Substitutions in a nanobody directed at a Cereibacter protein

The target is a putative membrane protein from Cereibacter.

Target sequence: MTMIRTLTAAATAATLLATAGWSQQATTNDPADFAQMAGVSNMFEIESSRLVLDRQLDDVEVTDFARRMIEDHTMAGEQMMAAAAEEGVNVPTMLDDEHQAKLQQLQQAEGDAFGQAYIQAQVEAHEKAVTLFEGFSQQGQEGPLRNFAAETLPKLQEHEQSIRAIANQPAQ

Starting nanobody, numbered sequentially along the chain: EVQLQASGGGLVQAGGSLRLSCAASRSNFVIIARGWYRQAPGKQRELVASINILGRTNYPDSVKGRFAISRDNAENTVYLQMNSLKPEDTAVYYCNTKGLAKEEFWGQGTQVTVSS

Here is the predicted structure of the unmutated complex.
Amino acid sequence: MTMIRTLTAAATAATLLATAGWSQQATTNDPADFAQMAGVSNMFEIESSRLVLDRQLDDVEVTDFARRMIEDHTMAGEQMMAAAAEEGVNVPTMLDDEHQAKLQQLQQAEGDAFGQAYIQAQVEAHEKAVTLFEGFSQQGQEGPLRNFAAETLPKLQEHEQSIRAIANQPAQ
Amino acid sequence: EVQLQASGGGLVQAGGSLRLSCAASRSNFVIIARGWYRQAPGKQRELVASINILGRTNYPDSVKGRFAISRDNAENTVYLQMNSLKPEDTAVYYCNTKGLAKEEFWGQGTQVTVSS
């Protein structure tokens, strides 16, 4: 009974949020809230992936994923800024304290622990991003940012699938 | 705000070499490109070399094959190696940093003078 409800609650949290410890149950209907959350997440994807390239890992799959994250999220950032400007919404220009702390934790990881920390951070970041973009694309205020979210969501889903495949490779 | 400090300029004879350095302060901005520009008297500032976050470089034809941009991310510094210098390369050289949100930050510049 309790174990079955716990497993069901964990599965339900996966449809809303991957873990109970996260404050990310957020999707939003407000374009300004979306631009803030999406903008900071997008910058984190670029910066965390730059750390992979700086480390020059021998893992080709992780390195190729990091390059793809930089390319795709730089393009997405430009598209989001254009949509936000059309809608009169500001996009953040700097990472917030939460994401800076995540980068610092990642940068402090050593050896094989760095690659595993990056993979885990990417899984978590893309789970949250898919939730945010899906919700805003369906229930957000109509406008250029909602269209941007709808157009970008498939790419974020591809990213999530890719990183989840990488996450299962070394042990499976 | 990113603070940029360029150095390494000076007077050099034609055919000679110089290496410019540009140290950047730490910041929370997402930096997607860094570069070198130059401005000769009476001319517009022009791109000399750039390097993006992926390490891809770009040069105009006037310096291609003679100039090379490189970086040291640990020291937050970019370099411009200038070889086979010509009098036409005489200018103030500026380093530049571009952020994801189209931010641009500029250094004060360093004078390069190439004598014939």

All structures and outcomes here come from computational prediction, and none has been confirmed by experiment.

1. The first variant changes S to D at position 27, in CDR1, and predicted binding is improved. Neither serine nor aspartate keeps a steady contact with the target, so local contacts do not explain the gain. Elsewhere, binder L100 now reaches target M81, which may reflect a small adjustment of the pose. This variant becomes the template, the design on which further substitutions are made.

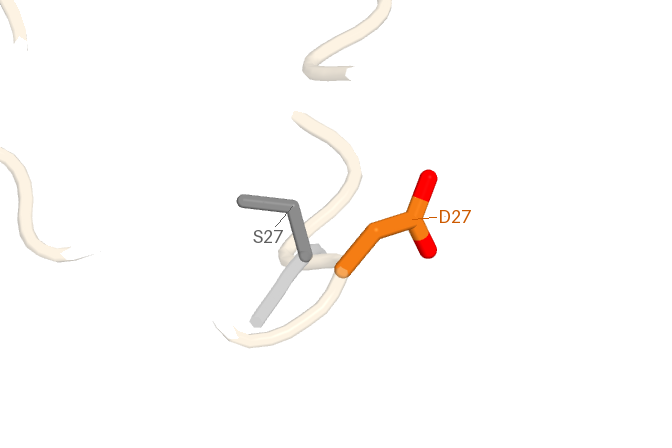
S to D at position 27, with the old side chain gray and the new one orange; target residues, blue in close-ups, are too distant to be drawn here. The close-ups each come from a single predicted structure, whose polar contacts are dashed; the text follows the consensus of the predictions, so the two can differ.

2. Two CDR1 substitutions, N to R at position 28 and F to I at position 29, together come out ahead in the prediction. Binder N28 lies against target M94 and forms a backbone-to-backbone hydrogen bond with target L95. Arginine keeps both interactions, extends its packing to target L95, D97 and Q100, and forms a salt bridge with D97. Isoleucine touches target M94 as phenylalanine does. Arginine's long, positively charged side chain plausibly suits this mix of nonpolar and acidic residues, although the variant does not separate the two substitutions. Both enter the template.

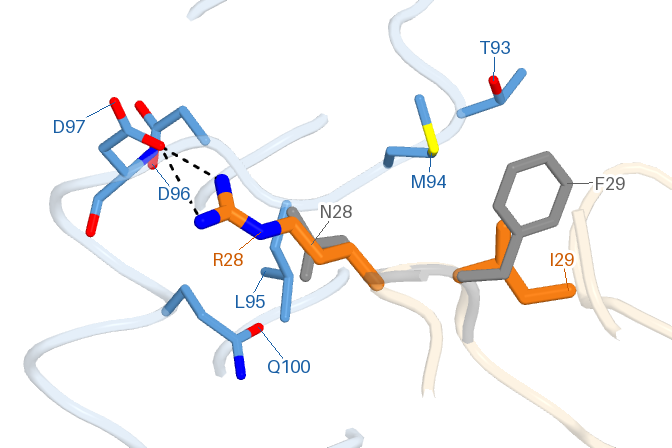
N to R at position 28 and F to I at position 29, with target T93 through D97 and Q100.

3. With R to Y at position 26, in CDR1, predicted binding is essentially unchanged. Neither residue engages the target consistently. Binder R28 gains a further hydrogen bond to the backbone of target L95, while binder I29 loses touch with target M94, and these shifts may offset each other. The template stays as it is.

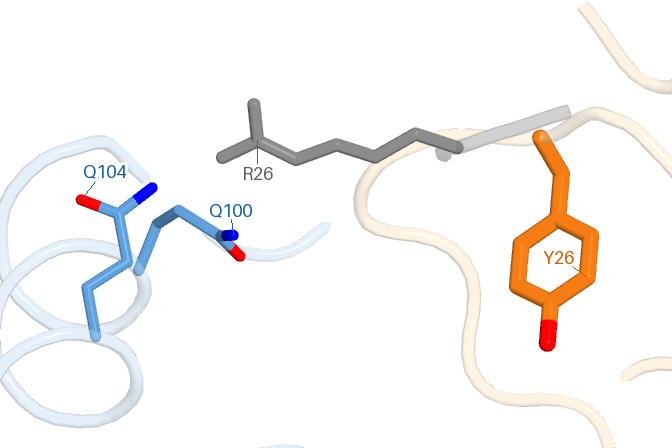
R to Y at position 26, with target Q100 and Q104.

4. R to I at position 28 and V to I at position 30, both in CDR1, give far lower predicted affinity. Binder I28 only grazes target T93 and M94, and both the salt bridge to target D97 and the backbone hydrogen bond to target L95 disappear. Binder I30 retains valine's contacts with target M43, I46 and E47. The loss of arginine is thus the likelier cause, though added bulk at position 30 may contribute. Neither substitution is kept.

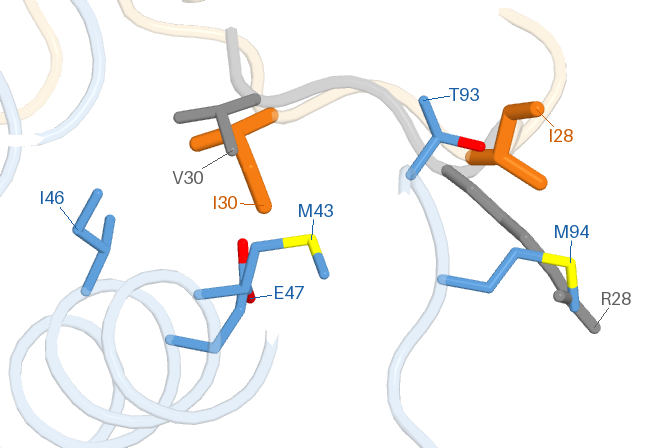
R to I at position 28 and V to I at position 30, with the old binder superposed on the new pose beside target M43, I46, E47, T93 and M94.

5. A variant combining L to I at position 54, in CDR2, with L to F at position 100, in CDR3, is far inferior by the score. Binder L54 rests on target R67, I70 and E71; isoleucine keeps only I70 of these and picks up target L53. Phenylalanine preserves leucine's contacts with target I46 and T74 and adds G77 and M81, but binder R28, V30 and I53 each lose some packing. Altered branching at position 54, a bulky ring at position 100, or both may disturb the fit. The template is retained.

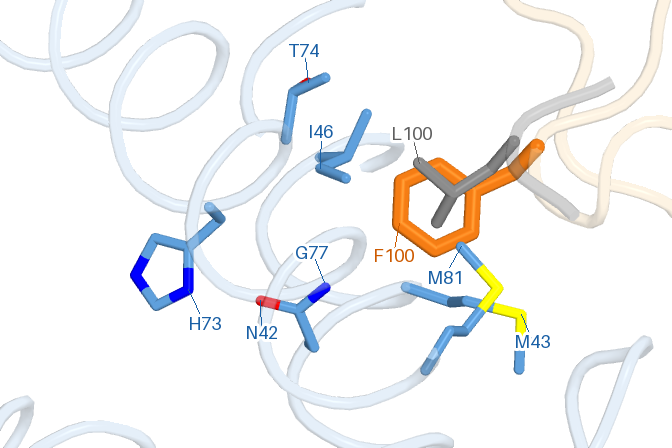
L to F at position 100, among target residues including I46, T74, G77 and M81.

6. The predicted effect of E to F at position 103, in CDR3, is about neutral. The ring settles against target T93, which glutamate merely brushes. Meanwhile binder A101 moves from target T93 to M81, and binder R28 and V30 lose packing against target D97 and E47, respectively. Contact seems to be redistributed without net benefit, and the substitution is set aside.

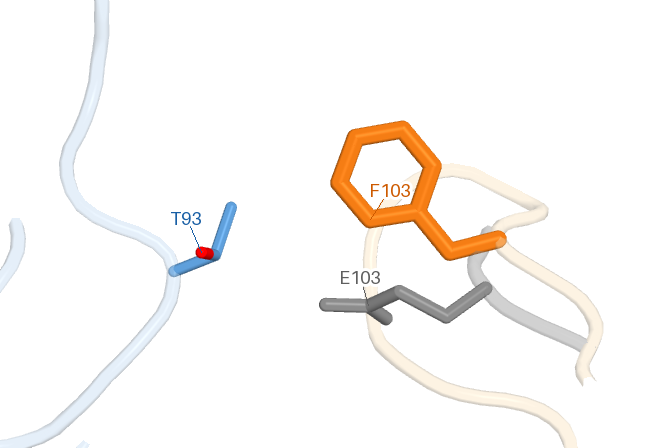
E to F at position 103, beside target T93.

7. R to Y at position 26 is now paired with R to W at position 34, also in CDR1, and predicted affinity is higher. Neither position holds a steady target contact before or after. Binder R28 gains the extra hydrogen bond to the target L95 backbone, binder A101 shifts from target T93 to M81, and binder I29 and I53 release target M94 and I70, respectively. Because Y26 alone is neutral in variant 3, the gain appears to need W34, by itself or with Y26. An influence on loop conformation is possible, but the contacts give no clear explanation. Both substitutions join the template.

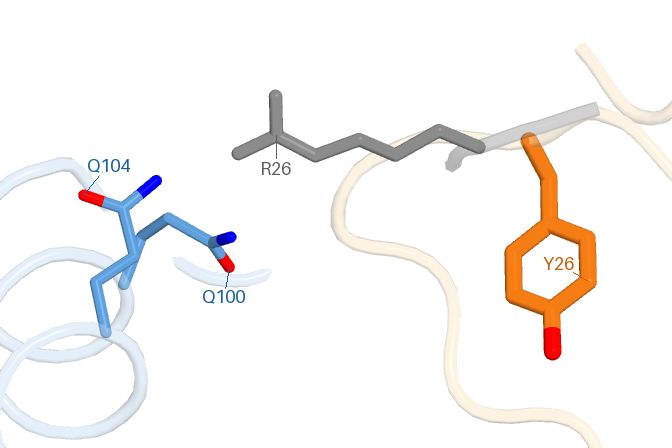
R to Y at position 26, shown near target Q100 and Q104.

8. With V to A at position 30 and I to S at position 32, both in CDR1, the design comes out far behind in the prediction. In the template, binder V30 sits against target M43, I46 and E47, while binder I32 only skims target T74. The variant has no reliably predicted binding position, so its contacts cannot be read. Shrinking both side chains probably removes nonpolar surface that seats or shapes the loop. The template stands.

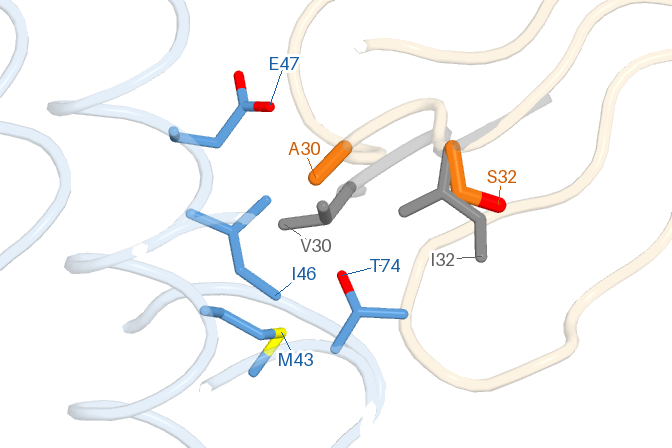
V to A at position 30 and I to S at position 32, overlaid on the template's pose with target M43, I46, E47 and T74.

9. Predicted binding is reduced by V to I at position 30 together with L to Q at position 100. Isoleucine keeps valine's partners and adds target L95. The binder's new glutamine still touches target I46 but loses T74. A polar amide may be poorly suited to this largely nonpolar patch, although I30, also present in variant 4, cannot be cleared of a part in the loss. Both are dropped.

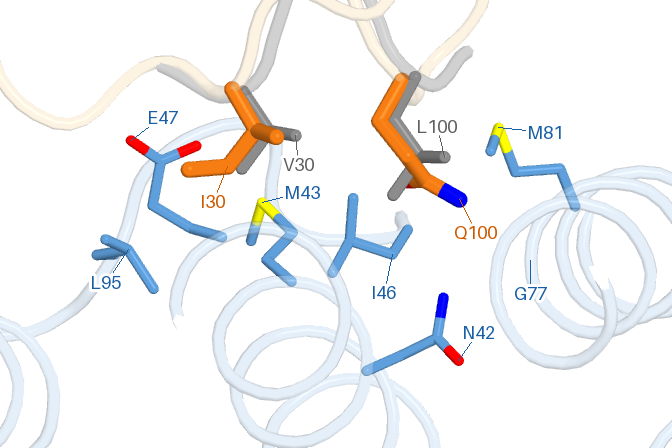
V to I at position 30 and L to Q at position 100, with target residues including M43, I46, E47 and L95.

10. Within CDR3, L to F at position 100 and E to R at position 103 have a negative predicted effect. The ring spreads beyond target I46 and T74 to G77, E78 and M81. The arginine meets target T93, and the backbone of binder A101 hydrogen-bonds to target E78. Yet binder V30 loses target I46, as in variant 5, suggesting that the ring gains its contacts at a neighbour's expense. The template is unaltered.

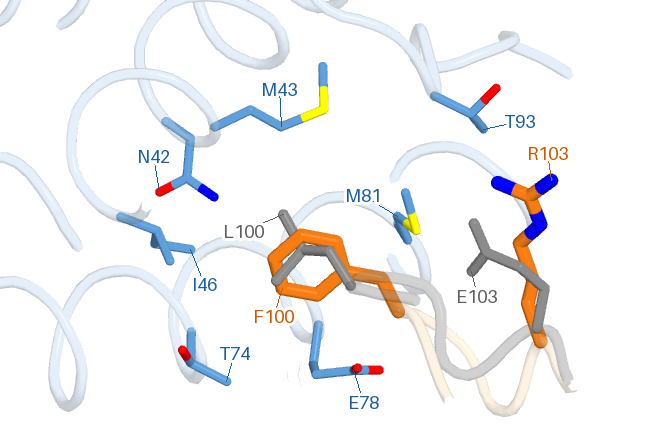
L to F at position 100 and E to R at position 103, with target residues including I46, T74, E78, M81 and T93.

11. The variant carrying L to F at position 54 and L to Y at position 100 is inferior by the score. Binder F54 keeps leucine's partners, target R67, I70 and E71. Binder Y100 hydrogen-bonds to target N42 and lies against N42, M43, I46 and G77, but leaves T74. Binder V30 again loses target I46, and binder R28 loses its extra hydrogen bond to target L95. Crowding by a ring at position 100 would fit this pattern, though F54 may share responsibility. Neither is carried forward.

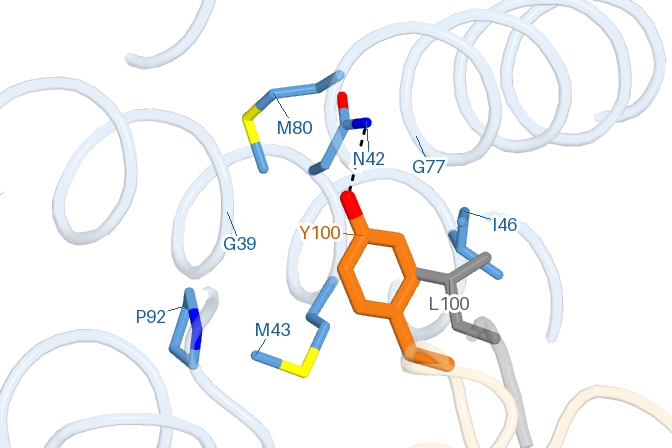
L to Y at position 100, with target residues including N42, M43, I46 and G77.

12. V to K at position 30 and L to A at position 100 leave predicted affinity much lower. Binder V30 and L100 both touch target I46 in the template, whereas the variant cannot be placed on the target with confidence. Introducing a charge on one side of that nonpolar residue while removing packing on the other is a plausible cause. The template remains.

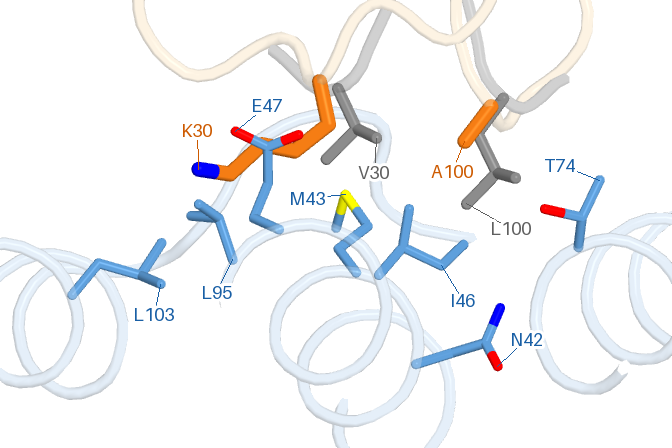
V to K at position 30 and L to A at position 100, overlaid on the template's pose near target M43, I46, E47 and T74.

13. R to W at position 28, with R to K at position 56 in CDR2, comes out behind in the prediction. Tryptophan keeps the backbone-to-backbone bond with target L95, contacts target L95, Q100, L103 and Q104, and hydrogen-bonds to Q100. It gives up target M94, the extra bond to L95 and the salt bridge with D97. Binder position 56 has no lasting contact in either form, so the loss of R28 is the more probable explanation. The variant is not adopted.

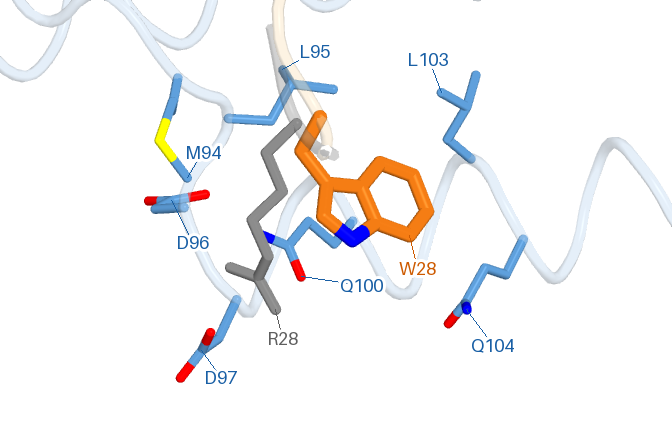
R to W at position 28, with target M94 through D97, Q100, L103 and Q104.

14. For I to L at position 32 and L to R at position 100, the predicted effect is strongly negative. No dependable pose emerges. Arginine would bring a long, charged side chain to the place where leucine meets target I46 and T74. That seems more disruptive than the conservative change at binder position 32, though the two are not tested apart. The template is kept.

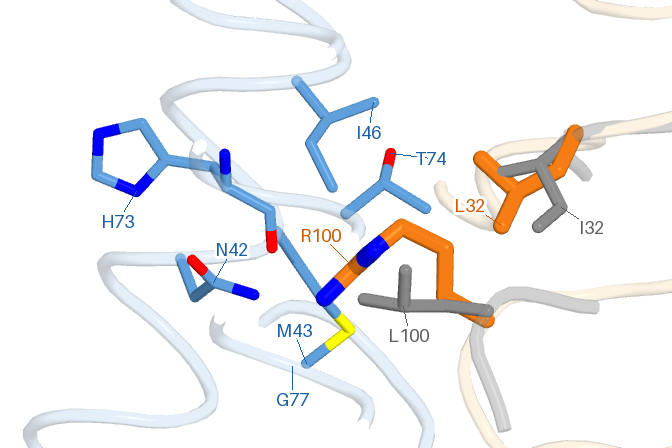
I to L at position 32 and L to R at position 100, overlaid on the template's pose near target M43, I46, H73 and T74.

15. With I to Q at position 53, in CDR2, and A to F at position 101, in CDR3, predicted binding is reduced. Binder I53 leans on target R50, whereas glutamine touches target I70 instead. Phenylalanine keeps alanine's contact with target M81 and adds G77, V91 and T93. Lost packing against R50 or excess bulk in CDR3 could each account for the decline. Neither substitution is retained.

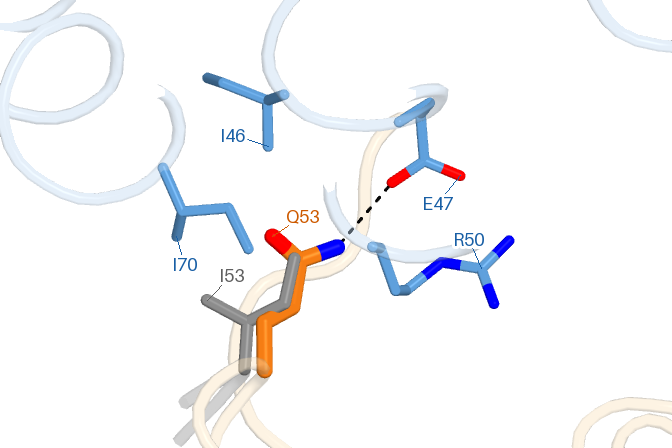
I to Q at position 53, with target I46, E47, R50 and I70.

The best design overall is variant 7, which carries Y26, D27, R28, I29 and W34. It is far superior to the starting nanobody by the score, and its interface is predicted with confidence.

Final sequence: EVQLQASGGGLVQAGGSLRLSCAASYDRIVIIAWGWYRQAPGKQRELVASINILGRTNYPDSVKGRFAISRDNAENTVYLQMNSLKPEDTAVYYCNTKGLAKEEFWGQGTQVTVSS

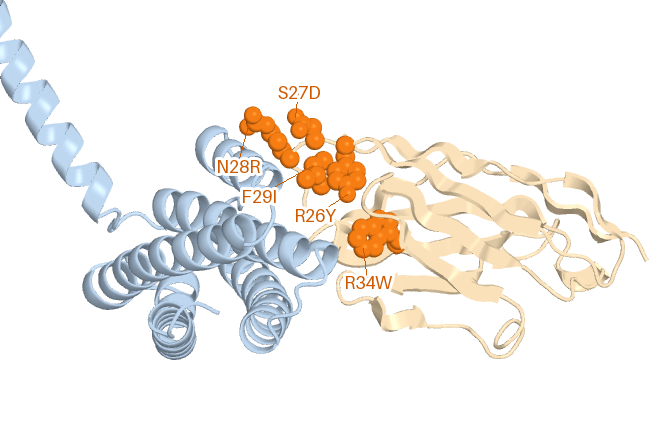
The final complex, with the target pale blue, the binder pale orange and the side chains that differ from the start as orange spheres.

Against this target, the predictions favor arginine at binder position 28, where it follows the target loop at M94 and L95 and pairs with D97. They also favor moderately sized aliphatic side chains on the target's helices: binder V30 and L100 around target I46, binder I53 against target R50, and binder L54 against target R67, I70 and E71. Binder N73 hydrogen-bonds to target D54, and binder A101 and K102 meet target M81 and E78, although positions 73 and 102 are never varied. D27 and the Y26 and W34 pair in the binder are favored despite making no steady target contact.

The predictions disfavor variants that replace binder R28 or V30, alter I53 or L54, or put an aromatic, polar, charged or very small residue at position 100. These losses all come from paired substitutions, so blame on any single residue is an inference. Larger side chains often touch more of the target without raising predicted affinity, and preserving the salt bridge and the close aliphatic fit appears to matter more.